# Mutating a helical minibinder against a Propionibacterium transcription regulator

A histidine near the end of a helix marks the binding site on this transcription regulator from Propionibacterium. Around it lie nonpolar helical surfaces, a short loop and a longer, proline-rich loop.

Target sequence: MTRAAPLPAEQRRESIIAAARPLLLAHGDAFTTKQVARAAGVAEGTIFRVFSSKQDLLNAVVADVLDPTPLIKALDEMTPDADLDERVHHIIELLHRSMSDVRAFFAAIHAIPAHGKLFRGSTLSNPKNPDPHHPDACDDAGSASPAHPPVAPDEQMRAKQQQTDLASQAAVERALSPFADQLSVDLATAAGFLRSVTFATIHPFLMNGAPPMTPDQLSALLLHGLKKES

Starting design, a 76-residue minibinder: SMEEKVFEAIKEFIRIEEEYAKGADLEDLMYELFDLKVKIEELMEIADEDNKEILKFLRKHVNKFMEHLMMEMYFG

Structure prediction before any mutation:
Amino acid sequence: MTRAAPLPAEQRRESIIAAARPLLLAHGDAFTTKQVARAAGVAEGTIFRVFSSKQDLLNAVVADVLDPTPLIKALDEMTPDADLDERVHHIIELLHRSMSDVRAFFAAIHAIPAHGKLFRGSTLSNPKNPDPHHPDACDDAGSASPAHPPVAPDEQMRAKQQQTDLASQAAVERALSPFADQLSVDLATAAGFLRSVTFATIHPFLMNGAPPMTPDQLSALLLHGLKKES
Amino acid sequence: SMEEKVFEAIKEFIRIEEEYAKGADLEDLMYELFDLKVKIEELMEIADEDNKEILKFLRKHVNKFMEHLMMEMYFG
């Protein structure tokens, strides 16, 4: 029985995206397709055969960063833990890594100046540019090319984000399910709690001056809030 | 004057923060922040050194707020 393998073009696309991701995080708008080609081990012409533009490559990197599949796989493939405390800790580590990667990426793209090339006619964040193959048509009017945020949600992105949330939530529920009888709440509530607490540790900005939670306070809250009382 | 324009940009940032605290739509706030960022960068091109430093500081906070809103939209 032969093993199924990705098509060579799909492997090439994935390799280019993987090479581009850290360059975008390090350099923002300043990365070049030559740098990506060198990091991916391909000719620069190969980049343009796979992606129609630097913006198309950026959009693909954004989609890759937001893809929950690696997180879901990591959650489903966790090794057995000895107890609920270890399982909760490992779930939090995976969630924290995933959210931190997204945060670092958003920090990099929002540091790009608004008048940079990446903000002109972005199709990822705004569907108002109906034909990415005619960028000159968007620029010809002299007043027709207002800058748009590179990663602003639209209806299509919100729908995909909802699917991502449901899939991620379900994966955390599966990871908790061997310990369901030890939880003080149902699986959905526990999973939502872990995701919300992890998010709060990454973005305390909007706590409106509330003192940051100490590690001991967080640990005590998690253990006493999630563990079933005897 | 440039000082008046810088002051108006600061007031706009504060207004956006207040709307966020009231539960305004995050996508609307993101577009408002981006419009403010455009205005700040346009002012930076013609501002004197002192006003440019104020504008750089304000832009940094606009960028952090946009980052936070995106995180909330995806994880919150």
């Amino acid at each position: 029985m032969t093993r199924a393998a990705p098509l060579p073009a799909e492997q090439r696309r994935e390799s280019i995206i993987a090479a581009a991701r850290p360059l975008l995080l390090a350099h923002g708008d300043a990365f070049t397709t030559k740098q990506v080609a060198r990091a991916a081990g391909v000719a620069e012409g190969t980049i343009f055969r796979v992606f129609s533009s630097k913006q198309d490559l950026l959009n693909a990197v954004v989609a890759d960063v937001l893809d929950p599949t690696p997180l879901i796989k990591a959650l489903d493939e966790m090794t057995p833990d000895a107890d609920l405390d270890e399982r909760v800790h490992h779930i939090i580590e995976l969630l924290h890594r995933s959210m931190s990667d997204v945060r670092a990426f958003f920090a990099a793209i929002h540091a790009i100046p608004a008048h940079g090339k990446l903000f002109r006619g972005s199709t990822l964040s705004n569907p108002k540019n109906p034909d990415p193959h005619h960028p000159d048509a968007c620029d010809d009017a002299g007043s027709a090319s207002p800058a748009h945020p590179p990663v602003a949600p639209d209806e299509q992105m919100r729908a995909k984000q909802q699917q991502t949330d449901l899939a991620s939530q379900a994966a955390v529920e599966r990871a908790l399910s061997p310990f369901a009888d030890q939880l003080s709440v149902d699986l959905a509530t526990a999973a939502g709690f872990l995701r919300s607490v992890t998010f709060a540790t990454i973005h305390p900005f909007l706590m409106n001056g509330a003192p940051p939670m100490t590690p001991d306070q967080l640990s005590a809250l998690l253990l006493h809030g999630l563990k079933k009382e005897s | 004057s440039m000082e008046e324009k810088v002051f108006e940009a600061i007031k706009e940032f504060i207004r956006i923060e207040e709307e966020y605290a009231k539960g305004a739509d995050l996508e609307d706030l993101m577009y408002e922040l981006f419009d403010l960022k455009v205005k700040i960068e346009e002012l930076m091109e013609i501002a004197d050194e002192d006003n440019k430093e104020i504008l750089k500081f304000l832009r940094k906070h606009v960028n952090k707020f946009m980052e936070h809103l995106m995180m909330e939209m995806y994880f919150g």

The binder's second helix lies against the target's loops, while its third meets that histidine, His110, and the nearby helices. All structures and outcomes here come from computation, and none has been measured. Each mutant is made from and compared with the best design so far, called the template.

## F75N

What happens when the binder's Phe75, in helix 3, becomes asparagine?

Result: The mutant is a poorer predicted binder, and the template stays. Phe75 rests on the target's Met99, Val102 and Phe199, whereas the mutant cannot be placed reliably. A small polar amide probably covers this greasy patch poorly.

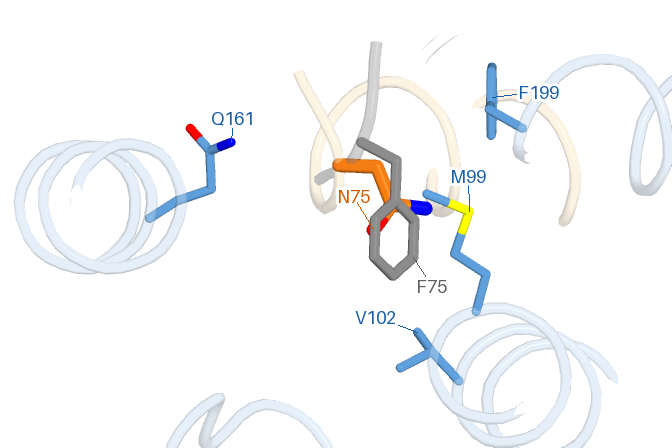
F75N laid onto the template's pose near the target's Met99, Val102 and Phe199, with the old side chain gray, the new one orange and target residues blue. Dashes in these pictures mark polar contacts in a single prediction; some don't hold up in repeat predictions, and the text doesn't count them.

## Y31N and M70L

How does the binder fare with asparagine at 31 in helix 2 and leucine at 70 in helix 3?

Result: Computed binding goes down, so neither mutation is kept. In the template, Tyr31 touches the target's Pro149, and Met70 lies against its Phe106, His110 and Val151. The mutant has no dependable pose, and either the lost ring or the shorter, branched leucine could be responsible.

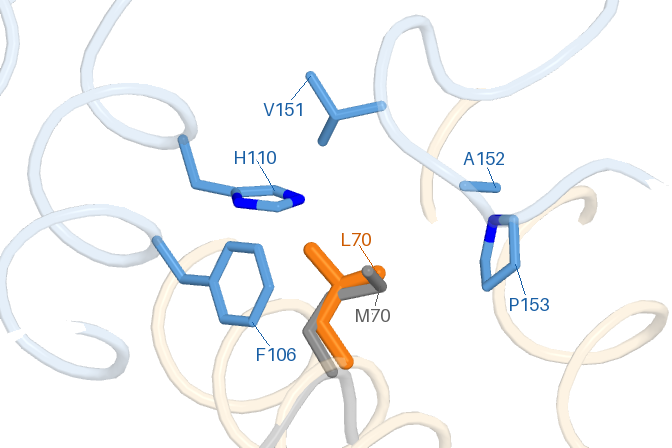
M70L beside the target's Phe106, His110 and Val151.

## E72M

What follows from replacing the binder's Glu72, in helix 3, with methionine?

Result: Computed binding is essentially unchanged, and the template stays. Glu72 only grazes the target's Phe199, while methionine settles against it. The binder's Asp28 also gains a salt bridge to the target's Lys128, but these additions bring no clear benefit.

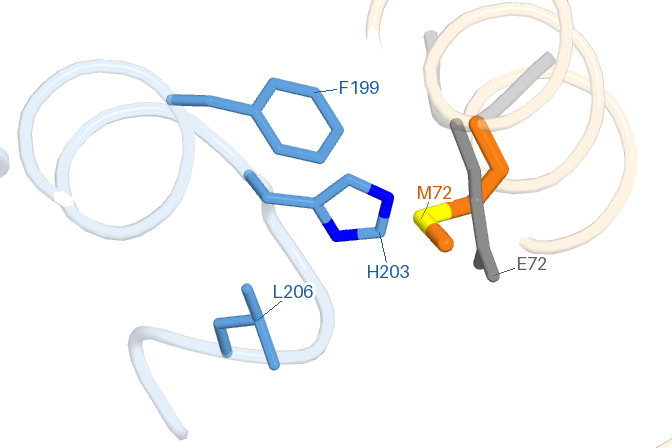
E72M near the target's Phe199 and His203.

## F75Y

What does a hydroxyl on the ring of the binder's Phe75 do?

Result: The mutant is expected to be a stronger binder and becomes the template. Tyrosine keeps the contacts with the target's Met99, Val102 and Phe199, consistent with this patch favoring a ring over asparagine. Elsewhere, the binder's Leu26, Glu27 and Met30 gain contacts with the target's Pro153, Asp154 and His110, respectively, while its Phe65 leaves the target's Phe205. The gain may reflect this shift in seating, since the local contacts do not explain it.

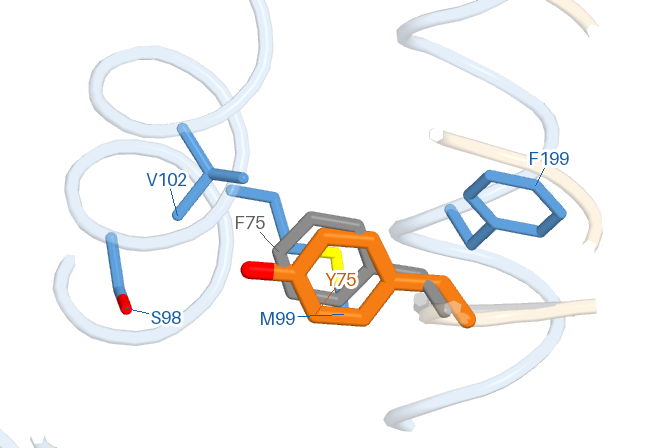
F75Y among the target's Met99, Val102 and Phe199.

## E67T

How does threonine compare with the binder's Glu67, in helix 3?

Result: Computed binding goes up, and Thr67 is carried forward. Glutamate forms a salt bridge with the target's Arg103 and touches its Phe106 and Ala107. Threonine gives up the bridge, keeps the packing and hydrogen-bonds to the target's His110 through both side chain and backbone. The binder's Asn63 also bonds to the His110 backbone, and its Lys64 no longer sits near the like-charged Arg103. These gains plausibly outweigh the lost ion pair.

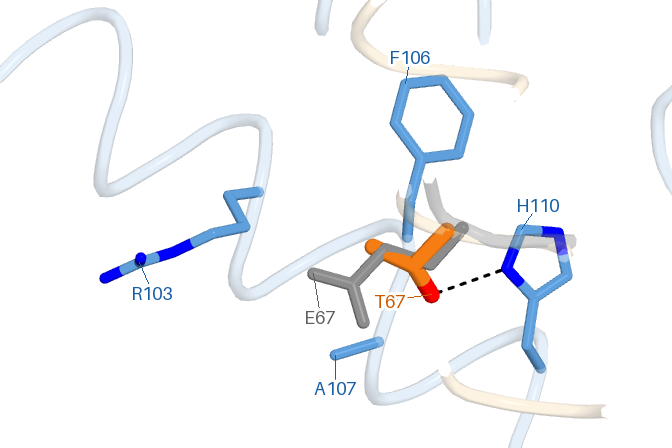
E67T with the target's Arg103, Phe106, Ala107 and His110.

## K37E

What is the effect of reversing the charge of the binder's Lys37, in helix 2?

Result: The mutant is far less likely to bind, by the model, and is dropped. Lys37 hydrogen-bonds to the backbone of the target's His110 and Ile112 and lies along its Pro113 and Ala114. Carbonyls at a helix end suit a positively charged donor. Glutamate would probably be repelled there, and no reliable complex emerges.

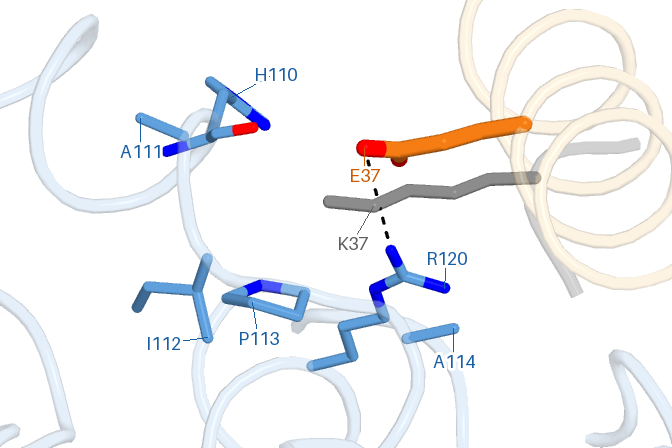
K37E by the target's His110, Ile112, Pro113 and Ala114.

## K37F

And what if the binder's Lys37 becomes phenylalanine?

Result: Computed binding falls sharply, so lysine stays. The mutant's position on the target is again uncertain. A ring could in principle cover the target's Pro113 and Ala114, but it cannot donate lysine's hydrogen bonds, which suggests that avoiding a negative charge is not enough.

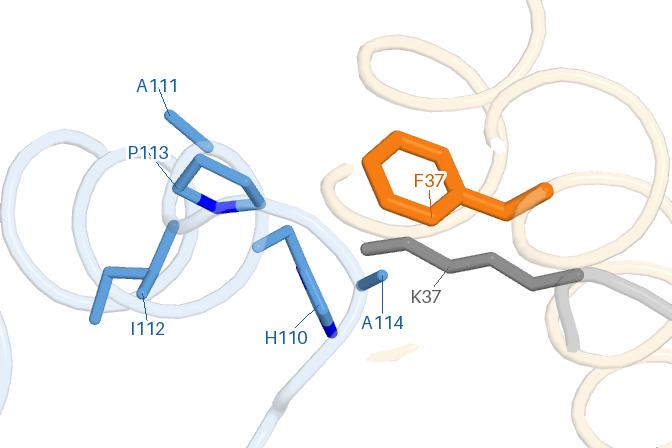
K37F beside the target's His110, Ile112, Pro113 and Ala114.

## T67V

What changes when the binder's Thr67 becomes the similarly shaped valine?

Result: The mutant is expected to be a weaker binder, and threonine is retained. Valine packs against the target's Arg103, Phe106, Ala107 and His110, but the hydrogen bonds to His110 disappear. With a methyl replacing the hydroxyl, this comparison suggests that threonine's advantage over both valine and glutamate comes from a well-placed polar group.

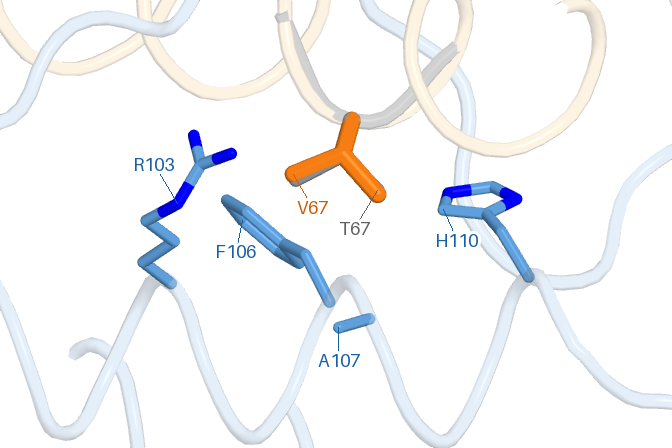
T67V with the target's Arg103, Phe106, Ala107 and His110.

## Y31D

How does the binder respond to aspartate in place of Tyr31?

Result: The mutant is about as likely to bind, by the model, and the template stays. Tyr31 hydrogen-bonds to the target's His148 and touches its Pro149 and Ala152, whereas aspartate makes no lasting contact. The ring therefore seems dispensable. This points tentatively to M70L in the earlier pair, although both the template and the substitution at 31 differ.

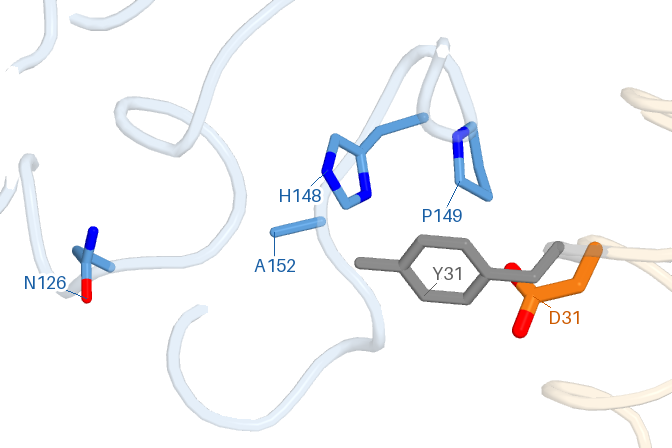
Y31D near the target's His148, Pro149 and Ala152.

## D28E

What comes of lengthening the binder's Asp28, in helix 2, to glutamate?

Result: Computed binding holds about level, and the mutation is not adopted. Neither acid touches the target consistently, so the extra carbon appears to have little to act on.

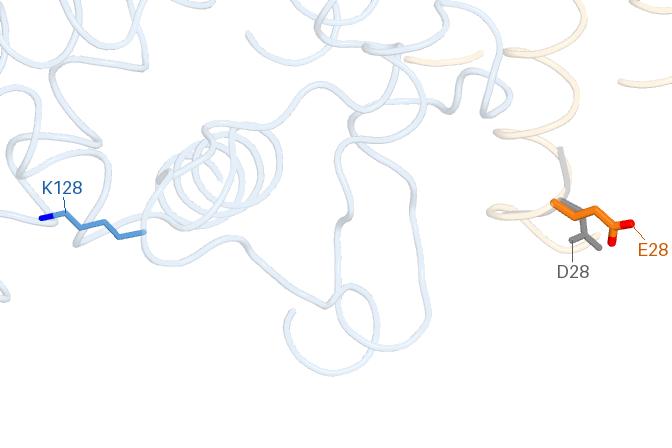
D28E and the target's Lys128.

## K37Y and M66T

What happens with tyrosine at binder position 37 and threonine at 66, in helix 3?

Result: The mutant is a much poorer predicted binder and is set aside. No trustworthy pose replaces the one in which Lys37 bonds to the target's backbone and the binder's Met66 rests on the target's His110. Losing lysine could suffice, given the single mutants, but the effect of M66T is not isolated.

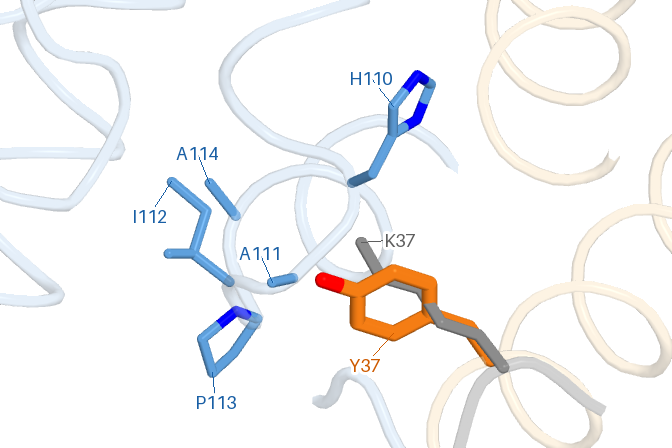
K37Y near the target's His110, Ile112, Pro113 and Ala114.

## E27Y and Y74L

How does the binder do with tyrosine at 27 in helix 2 and leucine at 74 in helix 3?

Result: The mutant is a better predicted binder, and both mutations enter the template. Glu27 touches the target's Pro153 and forms a salt bridge with its Arg158. Tyr27 packs against both and hydrogen-bonds to the arginine. Leu74 preserves tyrosine's contacts with the target's Leu66, Phe106 and Gln161, including a backbone hydrogen bond to Gln161. Broader packing at 27 or a neater fit at 74 could explain the gain.

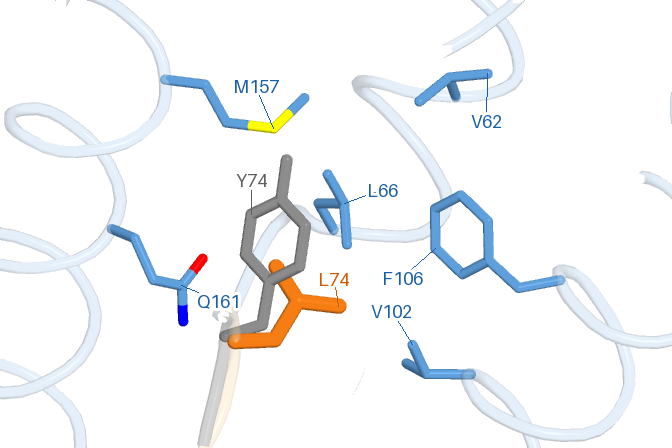
Y74L among the target's Leu66, Phe106 and Gln161.

## N63E

What does glutamate do in place of the binder's Asn63, in helix 3?

Result: The mutant is expected to bind about equally well, and asparagine stays. Glutamate still touches the target's His110 but loses the hydrogen bond to its backbone. The binder's Glu41 also loses its bond to the backbone of the target's His115. Neither bond appears essential here.

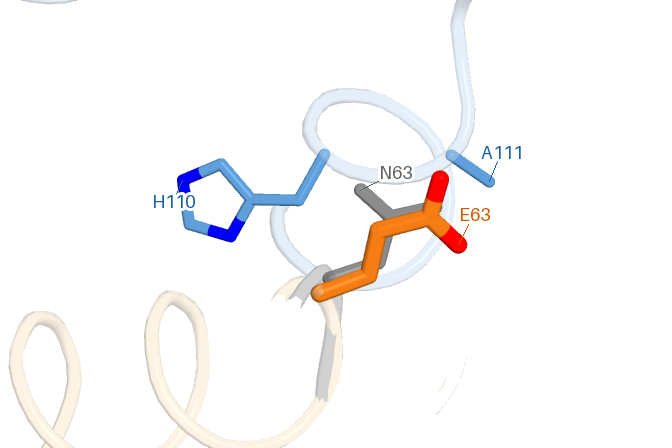
N63E beside the target's His110 and Ala111.

## H68G and L74H

What is the effect of glycine at 68 and histidine at 74, both in the binder's helix 3?

Result: Computed binding goes down, leaving the template as it is. His68 hydrogen-bonds to the target's His203 and packs against it and Leu206, while glycine offers only a backbone bond to His203. His74 keeps the target's Leu66 and the backbone bond to Gln161 but loses packing on Phe106 and Gln161. Either loss could matter, as could glycine's tendency to loosen a helix.

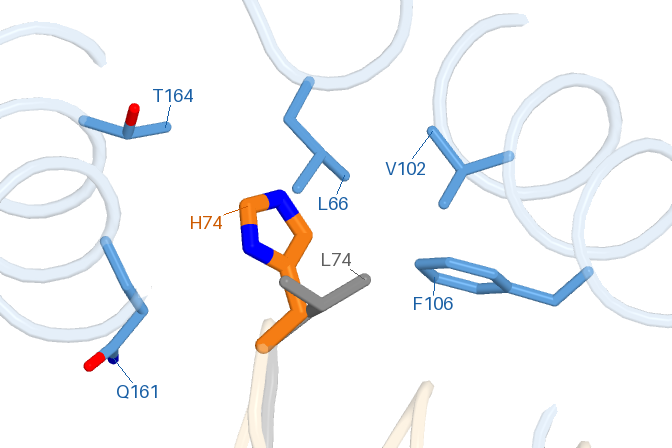
L74H near the target's Leu66, Phe106 and Gln161.

## Y27I and E42D

What follows from isoleucine at 27 and aspartate at 42, both in the binder's helix 2?

Result: The mutant is more likely to bind, by the model, and becomes the template. Ile27 gives up tyrosine's hydrogen bond to the target's Arg158 but packs along Pro153, Asp154, Glu155 and Arg158. Glu42 hardly reaches the target's His115, whereas Asp42 hydrogen-bonds to it. The binder's Met70 and Met73 also gain contacts with the target's Pro153 and Met157, respectively. Either mutation may supply the benefit, which comes despite the binder's Asp25 nearing the like-charged Glu155.

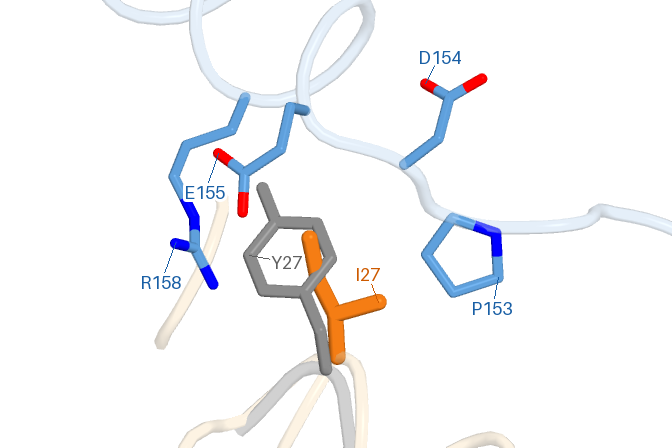
Y27I along the target's Pro153, Asp154, Glu155 and Arg158.

## E41Q

What happens when the binder's Glu41, in helix 2, becomes glutamine?

Result: The mutant is expected to be a weaker binder, so glutamate stays. Glu41 lies against the target's Pro113, Ala114 and His115 and hydrogen-bonds to the backbone of the latter two. Glutamine merely touches His115, and the bond from the binder's Asp42 also disappears. A carboxylate probably accepts bonds from this loop's backbone NH groups better than a neutral amide does.

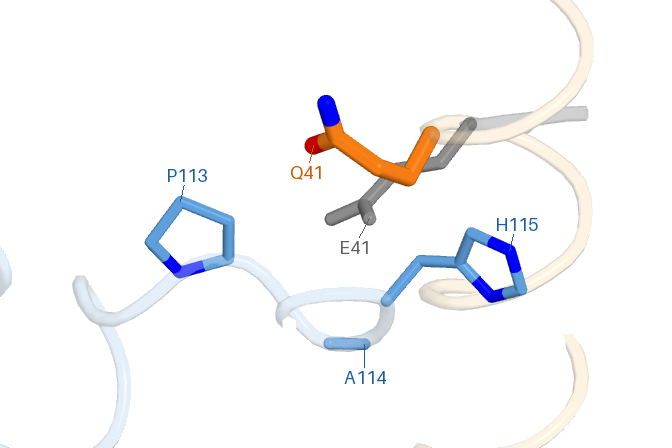
E41Q by the target's Pro113, Ala114 and His115.

## L26E and K37Q

How does the binder fare with glutamate at 26 and glutamine at 37, both in helix 2?

Result: Computed binding drops steeply, and neither mutation is kept. Position 26 only brushes the target's Arg158, with either side chain. Gln37 retains the bond to the backbone of the target's His110 but loses Ile112, Pro113 and Ala114. The binder's Tyr31 and Phe34 also shed loop contacts. K37Q is the likelier cause, as it fits the other replacements of lysine, though it is not tested alone.

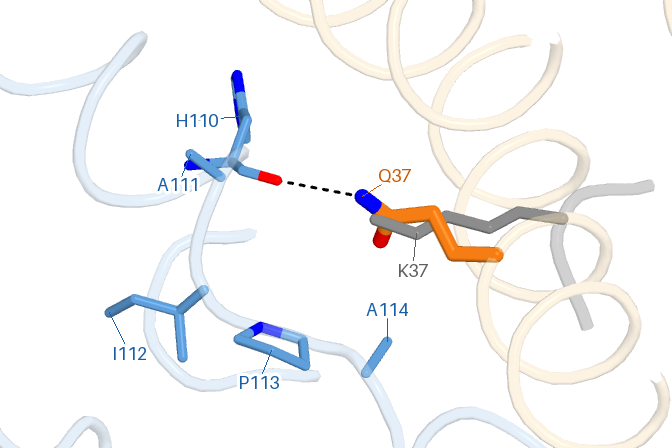
K37Q near the target's His110, Ile112, Pro113 and Ala114.

## The final design

The best design overall carries E27I, E42D, E67T, Y74L and F75Y. It is a far better predicted binder than the start, and its interface is modelled with confidence.

Final sequence: SMEEKVFEAIKEFIRIEEEYAKGADLIDLMYELFDLKVKIEDLMEIADEDNKEILKFLRKHVNKFMTHLMMEMLYG

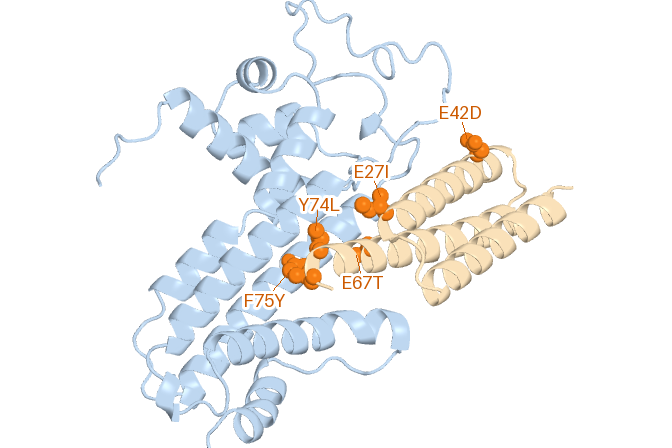
The whole final complex, with the target pale blue, the binder pale orange and the side chains that differ from the start as orange spheres.

## What this target wants

The predictions favor precise polar contacts around the target's His110 and the loop after it. Binder position 37 needs lysine's long, positive side chain, position 41 an acid facing the loop backbone, and position 67 a small hydroxyl-bearing residue such as threonine.

They also favor an aromatic ring at binder position 75, preferably tyrosine, against the target's Met99, Val102 and Phe199. Ile27, Asp42 and Leu74 belong to favored combinations, and His68 and Met70 are sensible to keep, but evidence for these binder residues comes only from paired mutations. Binder positions 28, 31, 63 and 72 tolerate the single changes tried.

The changes to avoid, by these predictions, are replacing the binder's Lys37, neutralizing its Glu41, removing the hydroxyl of its Thr67 and putting a small polar residue at 75.